The target was the tail tube protein.

Target sequence: MGQNAEFARIYGGDSDAIYLAPIGSTKPTTINADPAAAYEDVGWLHSDGVTEAATGSKTEIRGHQGNGVVRTRVEGGGTTIAFIALEDKAQTRELRYHVKTDATAAGVRTETRSPGQRVSPRAAVIDFFDADDETVKERWIIDRLEIVPDGDRVYVNSDIAGFPFIGQIIGDYTVLSTDLENPAVTP

Starting minibinder sequence: SREEEIAALQYAIRLTKRRLKDIPKNLPSTLAQLSRSGHASYREMAREERARLRRKLRRLQRRLRRAQQ

This is the structural model for those sequences.
């Protein structure tokens, strides 16, 4: 695989995205609406992609064609979303660390952090695209995703030190998807 | 439908344009965590991603024009 294959070797589509916002932010209601400005794109994700897992049940994030599949029956937050964010920015630092203050002077950013692990609740919108067709996708709309760090940041000279996260879905959530089995007849 | 295809393509185009615009914005912060060899690798990755997104954008725009005929 070349370098393009590493970026394009995306598990459901190279346009996949995770958007995070404060709890209570206005959510999109349609599959192709731009999320509101409060939903901040996490940006680059590790090539391992986004992993959905359900405690005791099947889930399908990477179904063939990247769409339509899964209204998975989930009881009480038994579904998790795991991903590795690659961008080092305020959003990812606030999810990873308990940042108390953040100031910049003379080109140097100073952060004061409390020790200990934190849980970061966010509203989330997650788009999973078909690898070959950008008109086919799933959109997960999650009112409350409780995000914690999920592993070490590894600082090595040959790779980006990513921010591994896992989030627990709390409460009901909505999945919009392109229905390839029963294409809608538009009135 | 044709209208649904157009809306999906328009969204994909907006996303692609945003991603192109965002690549340079995060580069200095991301570089701070890398060694010198990691800087070269990251810059090459960013350059390749920009090229890939430009090709994708052109393809999506052609597809949109055809859908709008």
């Amino acid at each position: 695989m070349g370098q393009n294959a590493e970026f394009a070797r995306i598990y459901g589509g190279d346009s996949d995205a995770i958007y995070l916002a404060p709890i209570g932010s206005t959510k999109p209601t349609t599959i192709n609406a731009d999320p509101a400005a409060a939903y901040e794109d996490v940006g680059w994700l590790h090539s391992d992609g986004v992993t959905e897992a359900a405690t005791g049940s099947k889930t399908e994030i990477r179904g063939h064609q990247g769409n339509g599949v899964v209204r998975t029956r989930v009881e009480g937050g038994g579904t998790t979303i795991a991903f590795i964010a690659l961008e080092d920015k305020a959003q990812t630092r606030e999810l990873r660390y308990h940042v108390k203050t953040d100031a910049t002077a003379a080109g140097v950013r100073t952060e004061t952090r409390s020790p200990g692990q934190r849980v970061s609740p966010r509203a989330a919108v997650i788009d999973f695209f078909d690898a070959d067709d950008e008109t086919v996708k799933e959109r997960w709309i999650i009112d409350r995703l409780e995000i914690v760090p999920d592993g070490d940041r590894v600082y090595v000279n040959s790779d980006i030190a990513g921010f591994p996260f896992i989030g627990q879905i709390i409460g009901d959530y909505t999945v919009l998807s392109t229905d390839l089995e029963n294409p809608a007849v538009t009135p | 439908s044709r209208e649904e295809e157009i809306a999906a393509l328009q969204y994909a185009i907006r996303l692609t344009k945003r991603r192109l615009k965002d690549i340079p914005k995060n580069l200095p912060s991301t570089l701070a965590q890398l060694s010198r060899s990691g800087h070269a690798s990251y810059r090459e990755m960013a350059r390749e991603e920009r090229a890939r997104l430009r090709r994708k954008l052109r393809r999506l725009q052609r597809r949109l024009r055809r859908a709008q005929q």

All structures were computed, and the effects on binding are predictions that have not been tested by experiment.

## Step 1: Glu4, Glu5 and Arg19

A binder with lysine in place of Glu4, arginine in place of Glu5 and lysine in place of Arg19 underperformed the parent sequence in silico. No reliable binding mode emerged. The glutamates had made little or no contact, whereas Arg19 had hydrogen-bonded to the backbone of target Asp16. Lysine may have reproduced that bond poorly, although its effect was not isolated.

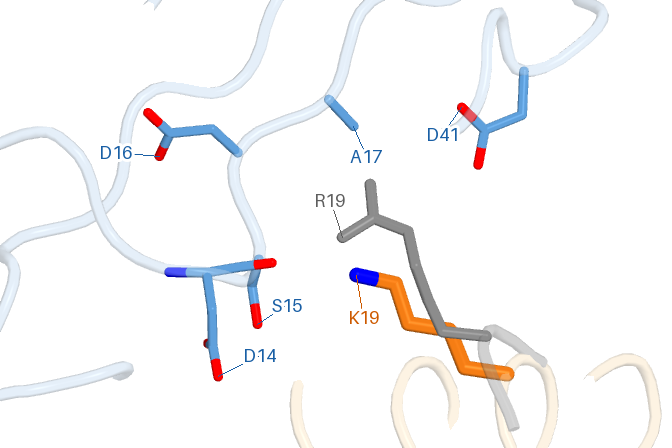
Lysine (orange) in place of Arg19 (gray), with target residues including Asp16 and Asp41 in blue. Dashes in these pictures mark polar contacts in a single prediction; a bond that most other predictions lack is treated as absent in the text.

## Step 2: Ala8, Ala12 and Arg19

With leucine in place of Ala8, threonine in place of Ala12 and tyrosine in place of Arg19, the design underperformed by a wide margin and could not be placed with confidence. Ala8 had rested against target Thr135, and Ala12 had grazed target Glu134. Crowding there or loss of the arginine could have been responsible.

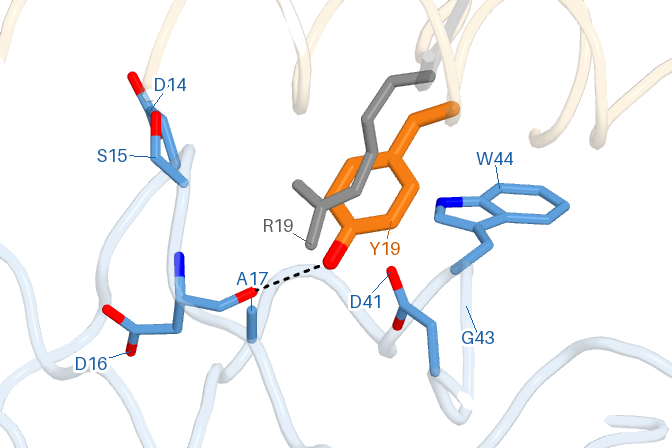
Tyrosine in place of Arg19, with target Asp16, Asp41 and Trp44.

## Step 3: Ala8, Asn26, Thr30 and Glu44

Glutamine in place of Ala8, aspartate in place of Asn26, isoleucine in place of Thr30 and lysine in place of Glu44 together performed on a par with the parent sequence, which was retained. Gln8 added a hydrogen bond to target Thr178, and Ile30 packed against target Leu86 and Glu87. Asp26, however, traded a hydrogen bond to Glu87 for a close approach of like charges, so gains and losses may have canceled. Binder position 44 stayed out of contact.

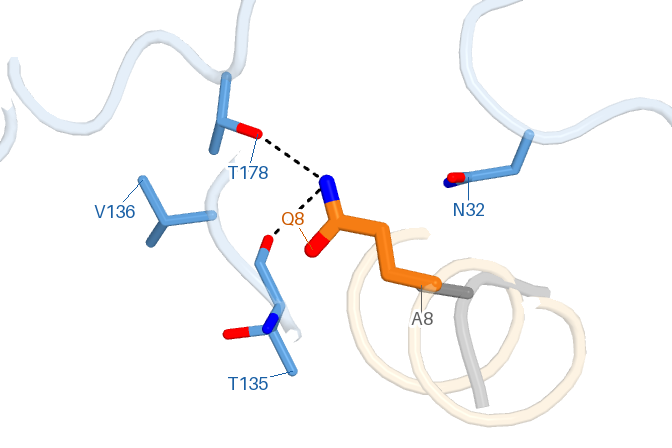
Glutamine in place of Ala8, with target Asn32, Thr135 and Thr178.

## Step 4: Leu34

Phenylalanine in place of Leu34 roughly matched the parent sequence and was not adopted. The loop leucine had packed against target Ile160, but the ring found no lasting partner. The binder also shifted, losing hydrogen bonds to target Asp88 and Arg153, which suggested that these contacts were dispensable.

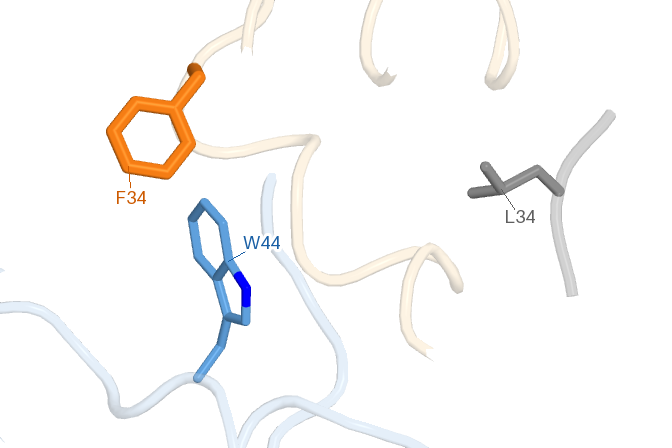
Phenylalanine in place of Leu34, with target Trp44 and the earlier binder superimposed on the new pose.

## Step 5: Ile23

Glutamate in place of Ile23 made no appreciable difference, and the parent sequence stood. Ile23 had only brushed target Trp44, and the glutamate made no persistent contact. Binder Arg18 gained a salt bridge to target Asp34 but lost its hydrogen bond to target Tyr19.

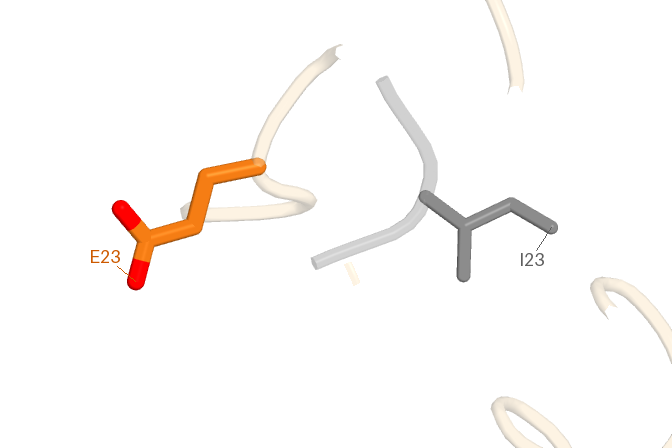
Glutamate in place of Ile23, with the earlier binder superimposed on the new pose and no target residue near enough to show.

## Step 6: Leu15, Gln33, Glu48 and Arg52

The variant with proline in place of both Leu15 and Glu48, asparagine in place of Gln33 and phenylalanine in place of Arg52 underperformed severely. Its placement was uncertain. Proline lacks the backbone hydrogen that a helix needs, and one entered each helix. The side chains that had packed against target Phe129 and formed a salt bridge with target Asp14 were also removed, leaving several plausible causes.

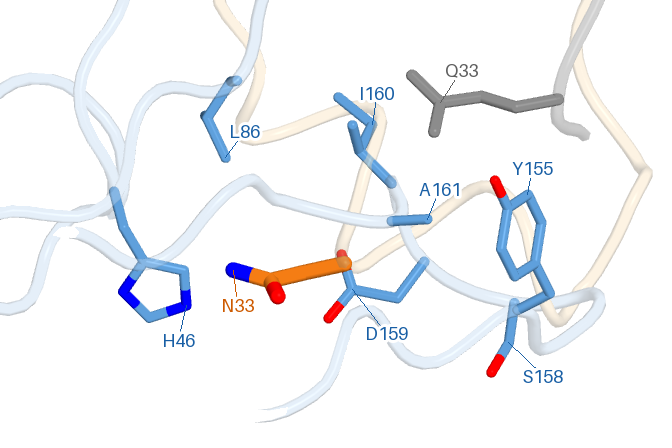
Asparagine in place of Gln33, superimposed on the parent pose, with target Leu86, Tyr155 and Ile160.

## Step 7: Glu5, Arg18 and Arg19

Lysine in place of Glu5, asparagine in place of Arg18 and phenylalanine in place of Arg19 underperformed as a group, yielding no dependable complex. Arg18 had hydrogen-bonded to target Tyr19 and paired with target Asp41. Removing adjacent positive charges probably suited this acidic surface poorly.

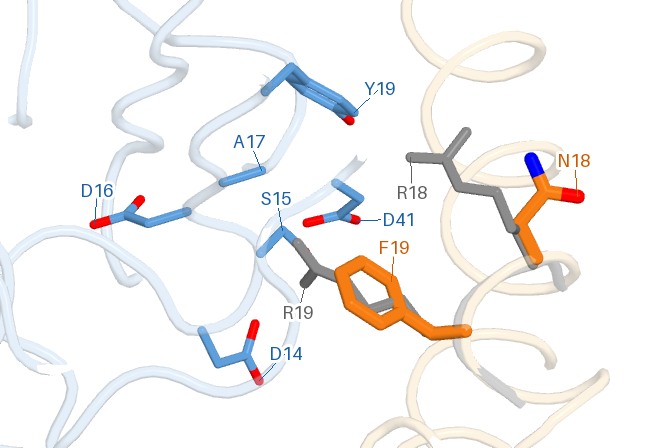
Asparagine in place of Arg18 and phenylalanine in place of Arg19, superimposed on the parent pose, with target Asp16, Tyr19 and Asp41.

## Step 8: Glu49

Methionine in place of Glu49 outperformed the parent sequence in silico and was carried forward. Both side chains, on the second helix, packed against target Trp44, but an uncharged methionine may have suited the indole ring better in this setting. The binder also shifted, and its Tyr11, Leu15 and Arg19 gained packing against target Asp127, Ala17 and Gly43, respectively.

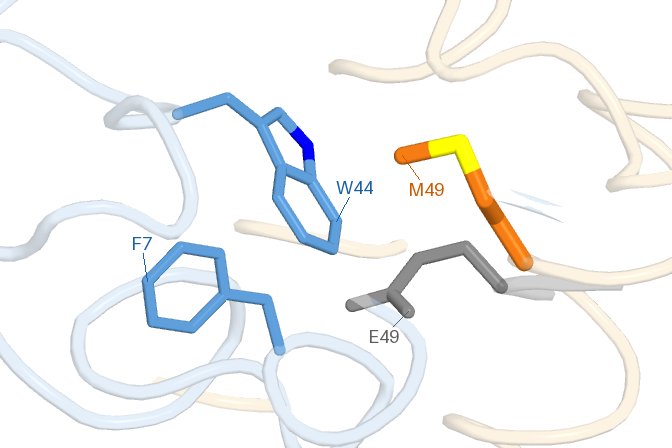
Methionine in place of Glu49, with target Phe7 and Trp44.

## Step 9: Ala12, Ala32 and Leu53

Combining glycine in place of Ala12, serine in place of Ala32 and phenylalanine in place of Leu53 outperformed the parent sequence, and all three were kept. Gly12 and Ser32 made no stable contact, while Phe53 lay against target Asp14 and Trp44, as the leucine had. The pose moved, giving binder Arg19 a backbone hydrogen bond with Trp44. No single substitution could be credited.

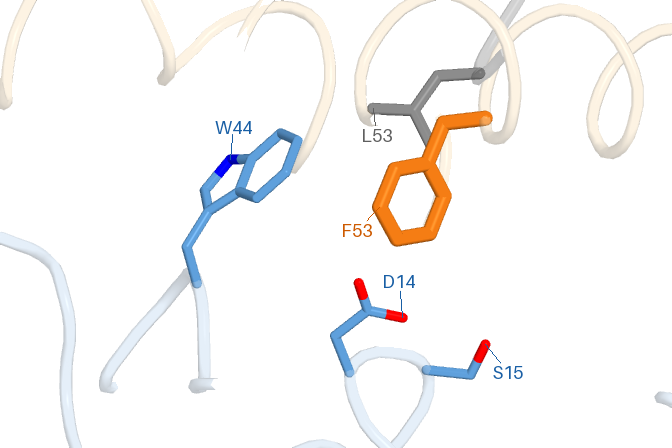
Phenylalanine in place of Leu53, with target Asp14, Ser15 and Trp44.

## Step 10: Ala8, Tyr42 and Lys56

Glutamine in place of Ala8, serine in place of Tyr42 and arginine in place of Lys56 underperformed markedly. No trustworthy pose was found. The original residues had packed against target Thr135, Ile160 and Glu134, respectively. Since Gln8 had been tolerated in step 3, loss of the tyrosine ring or the change at position 56 seemed the likelier cause.

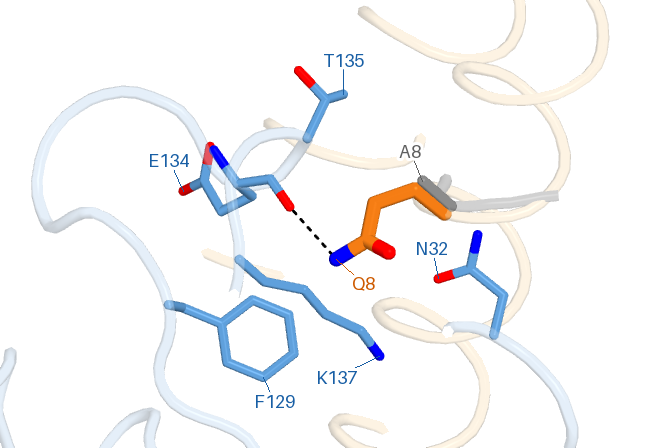
Glutamine in place of Ala8, with target Asn32, Glu134 and Thr135.

## Step 11: Tyr11, Arg18 and Leu34

With tryptophan in place of Tyr11, glutamate in place of Arg18 and glutamine in place of Leu34, the binder greatly underperformed and lacked a well-defined position. Tyr11 had hydrogen-bonded to target Tyr19 and Asp127 while packing against target Phe129 and Lys137, and tryptophan is bulkier and has no hydroxyl. Glu18 also put a negative charge where arginine had paired with target Asp41. Either change could have disrupted the interface.

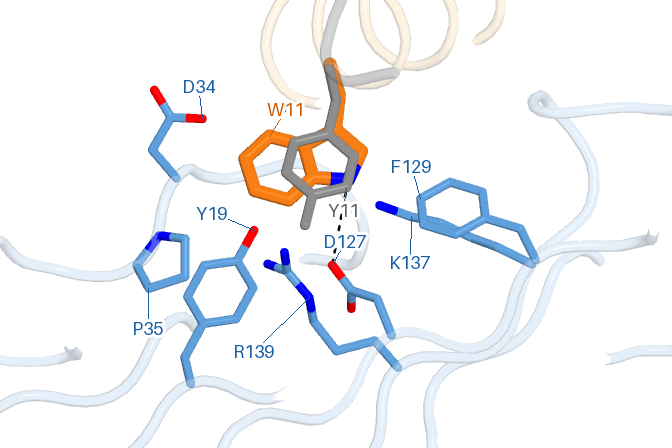
Tryptophan in place of Tyr11, with target Tyr19, Asp127, Phe129 and Lys137.

## Step 12: Tyr11, Leu27, Thr30 and Ser35

A design bearing glutamate in place of Tyr11, lysine in place of Leu27, isoleucine in place of Thr30 and glutamine in place of Ser35 underperformed heavily. Its binding mode was unresolved. Glu11 removed the aromatic ring and would have brought an acid close to target Asp127. Changing Ser35, which had hydrogen-bonded to the backbone of target Asn157, may also have contributed.

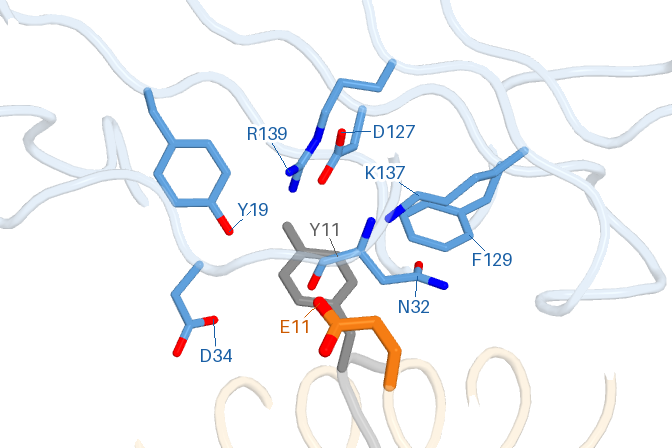
Glutamate in place of Tyr11, with target Tyr19, Asp34, Asp127 and Phe129.

## Step 13: Arg19

Tyrosine in place of Arg19, as the sole substitution, underperformed by a large margin. The model no longer placed the binder reliably. Arg19 had formed a salt bridge with target Asp41 and lain along target Gly43 and Trp44, a role that a neutral, rigid ring presumably could not fill. This substitution might also have been enough to explain step 2.

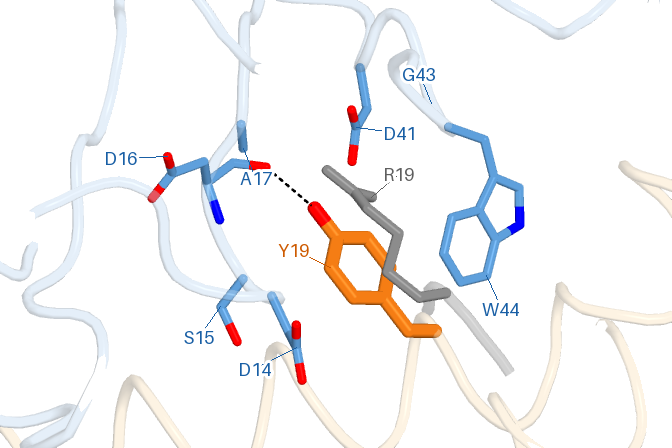
Tyrosine in place of Arg19, with target Asp41, Gly43 and Trp44.

## Step 14: Arg14, Leu15, Ser29 and Arg63

Lysine in place of Arg14, phenylalanine in place of Leu15, valine in place of Ser29 and glycine in place of Arg63 substantially underperformed the parent sequence. Lys14 preserved the salt bridge to target Asp34, but in the shifted pose Phe15 touched target Ser15 and Ala17 and no longer reached target Phe129. Val29 lost the packing against target Asp88 and Phe163, and Gly63 gave up the salt bridges to target Asp133 and Glu134. These losses probably acted together.

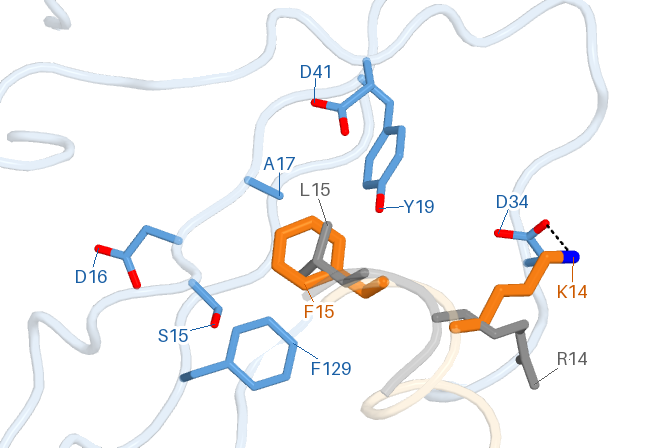
Lysine in place of Arg14 and phenylalanine in place of Leu15, with target Ala17, Asp34 and Phe129.

## Step 15: Arg36

Glutamate in place of Arg36 outperformed the parent sequence in silico and was retained. Neither residue made lasting contact with the target, so the contacts did not explain the gain. One possibility is that a negative charge near the start of the second helix stabilized the arginine-rich binder itself.

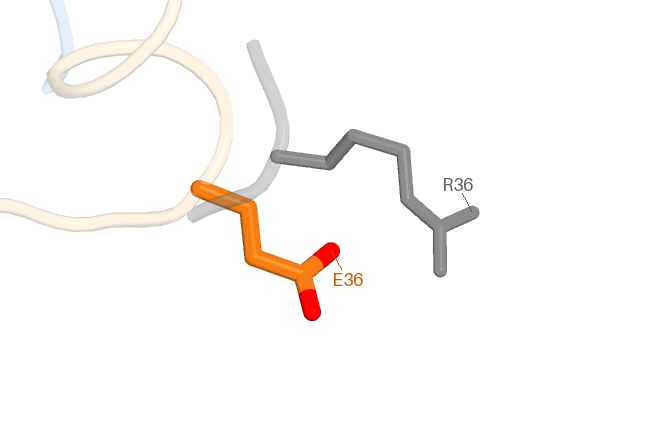
Glutamate in place of Arg36, with no target residue near enough to show.

## Step 16: Glu5, Ser32, Met49 and Phe53

Arginine in place of Glu5, alanine in place of Ser32, glutamate in place of Met49 and leucine in place of Phe53 jointly outperformed the parent sequence and replaced it. The last three restored starting residues. Glu49 still packed against target Trp44 but lacked methionine's contacts with target Asp14 and Leu86, and the other three residues had no regular partner. Elsewhere, binder Arg14, Arg18 and Asn26 gained packing against target Asp34, Asp41 and Lys89, respectively. The source of the gain was unclear, but Met49 and Phe53 were evidently not required.

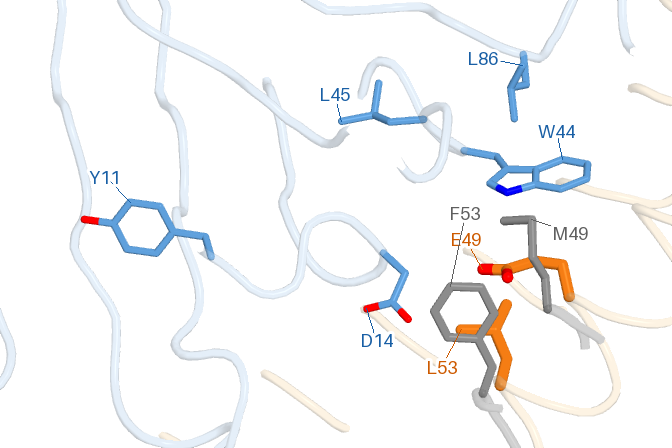
Glutamate in place of Met49 and leucine in place of Phe53, with target Asp14, Trp44 and Leu86.

## Step 17: Arg19, Ser29, Leu34 and Arg63

The combination of lysine in place of both Arg19 and Leu34, valine in place of Ser29 and glutamate in place of Arg63 underperformed sharply. No credible complex was obtained. Valine could not reproduce the serine's hydrogen bond to target Asp88, and Glu63 reversed a charge that had paired with target Asp133 and Glu134. As in step 1, lysine at position 19 accompanied a loss without being its proven cause.

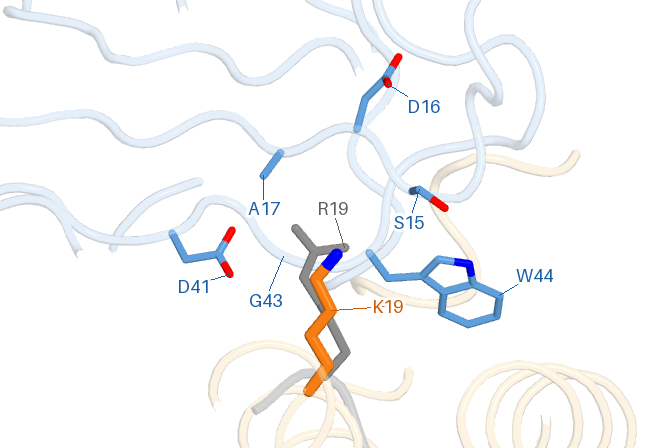
Lysine in place of Arg19, superimposed on the parent pose, with target Asp41, Gly43 and Trp44.

## Step 18: Ser37, Met45, Glu49 and Arg63

With threonine in place of Ser37, lysine in place of Met45, aspartate in place of Glu49 and phenylalanine in place of Arg63, the design underperformed the parent sequence. Thr37 made no stable contact, and Lys45 kept the packing against target Trp44. Asp49 hydrogen-bonded to that tryptophan but sat close to the like charge of target Asp14, while Phe63 forfeited the salt bridges to target Asp133 and Glu134. These electrostatic changes were the likeliest explanation.

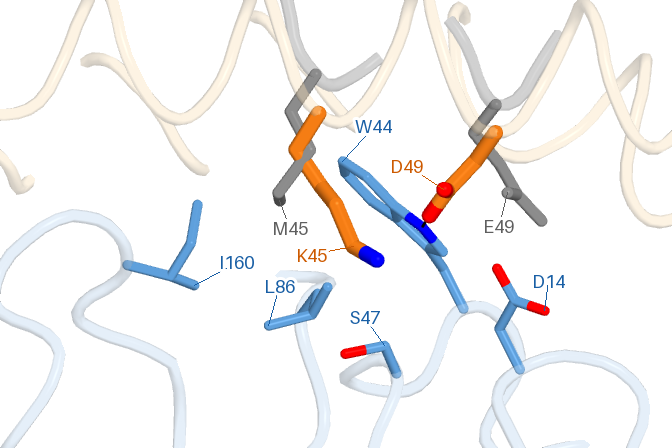
Lysine in place of Met45 and aspartate in place of Glu49, with target Asp14, Trp44 and Ile160.

## Final design and target preferences

The best design came from step 16 and far outperformed the starting sequence in silico, with a confidently modeled interface.

Final sequence: SREERIAALQYGIRLTKRRLKDIPKNLPSTLAQLSESGHASYREMAREERARLRRKLRRLQRRLRRAQQ

It differed from the start only by arginine in place of Glu5, glycine in place of Ala12 and glutamate in place of Arg36. None of these made lasting target contact, so their benefit was presumably indirect.

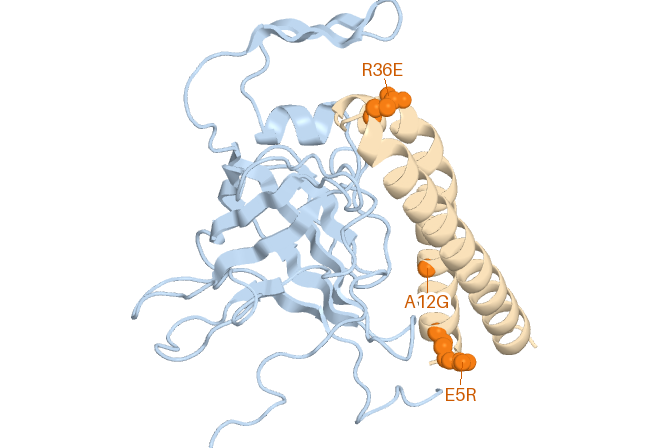
The final complex, with the target in pale blue, the binder in pale orange and side chains that differ from the start as orange spheres.

On the binder's first helix, the predictions favored tyrosine at position 11, hydrogen-bonded to target Tyr19, Asp127 and Arg139, and leucine at 15 against target Ala17 and Phe129. They also favored positive charge facing the target's acidic residues: binder Arg14 at Asp34, Arg18 and Arg19 at Asp41, Arg52 at Asp14, and Arg59 and Arg63 at the loop bearing Asp133 and Glu134. Arg19 had the most direct support, since the evidence for the others came from combined substitutions or contacts alone.

Binder Tyr42, Met45 and Glu49 covered target Trp44, with either glutamate or methionine acceptable at position 49. The neutral polar side chains of binder Asn26 and Ser29 hydrogen-bonded to target Glu87 and Asp88, while positions 23 and 34 each tolerated a substitution. Overall, the predictions argued against replacing binder Tyr11, Arg18, Arg19 or Arg63, putting proline within the helices, or introducing acidic side chains opposite the target's carboxylates.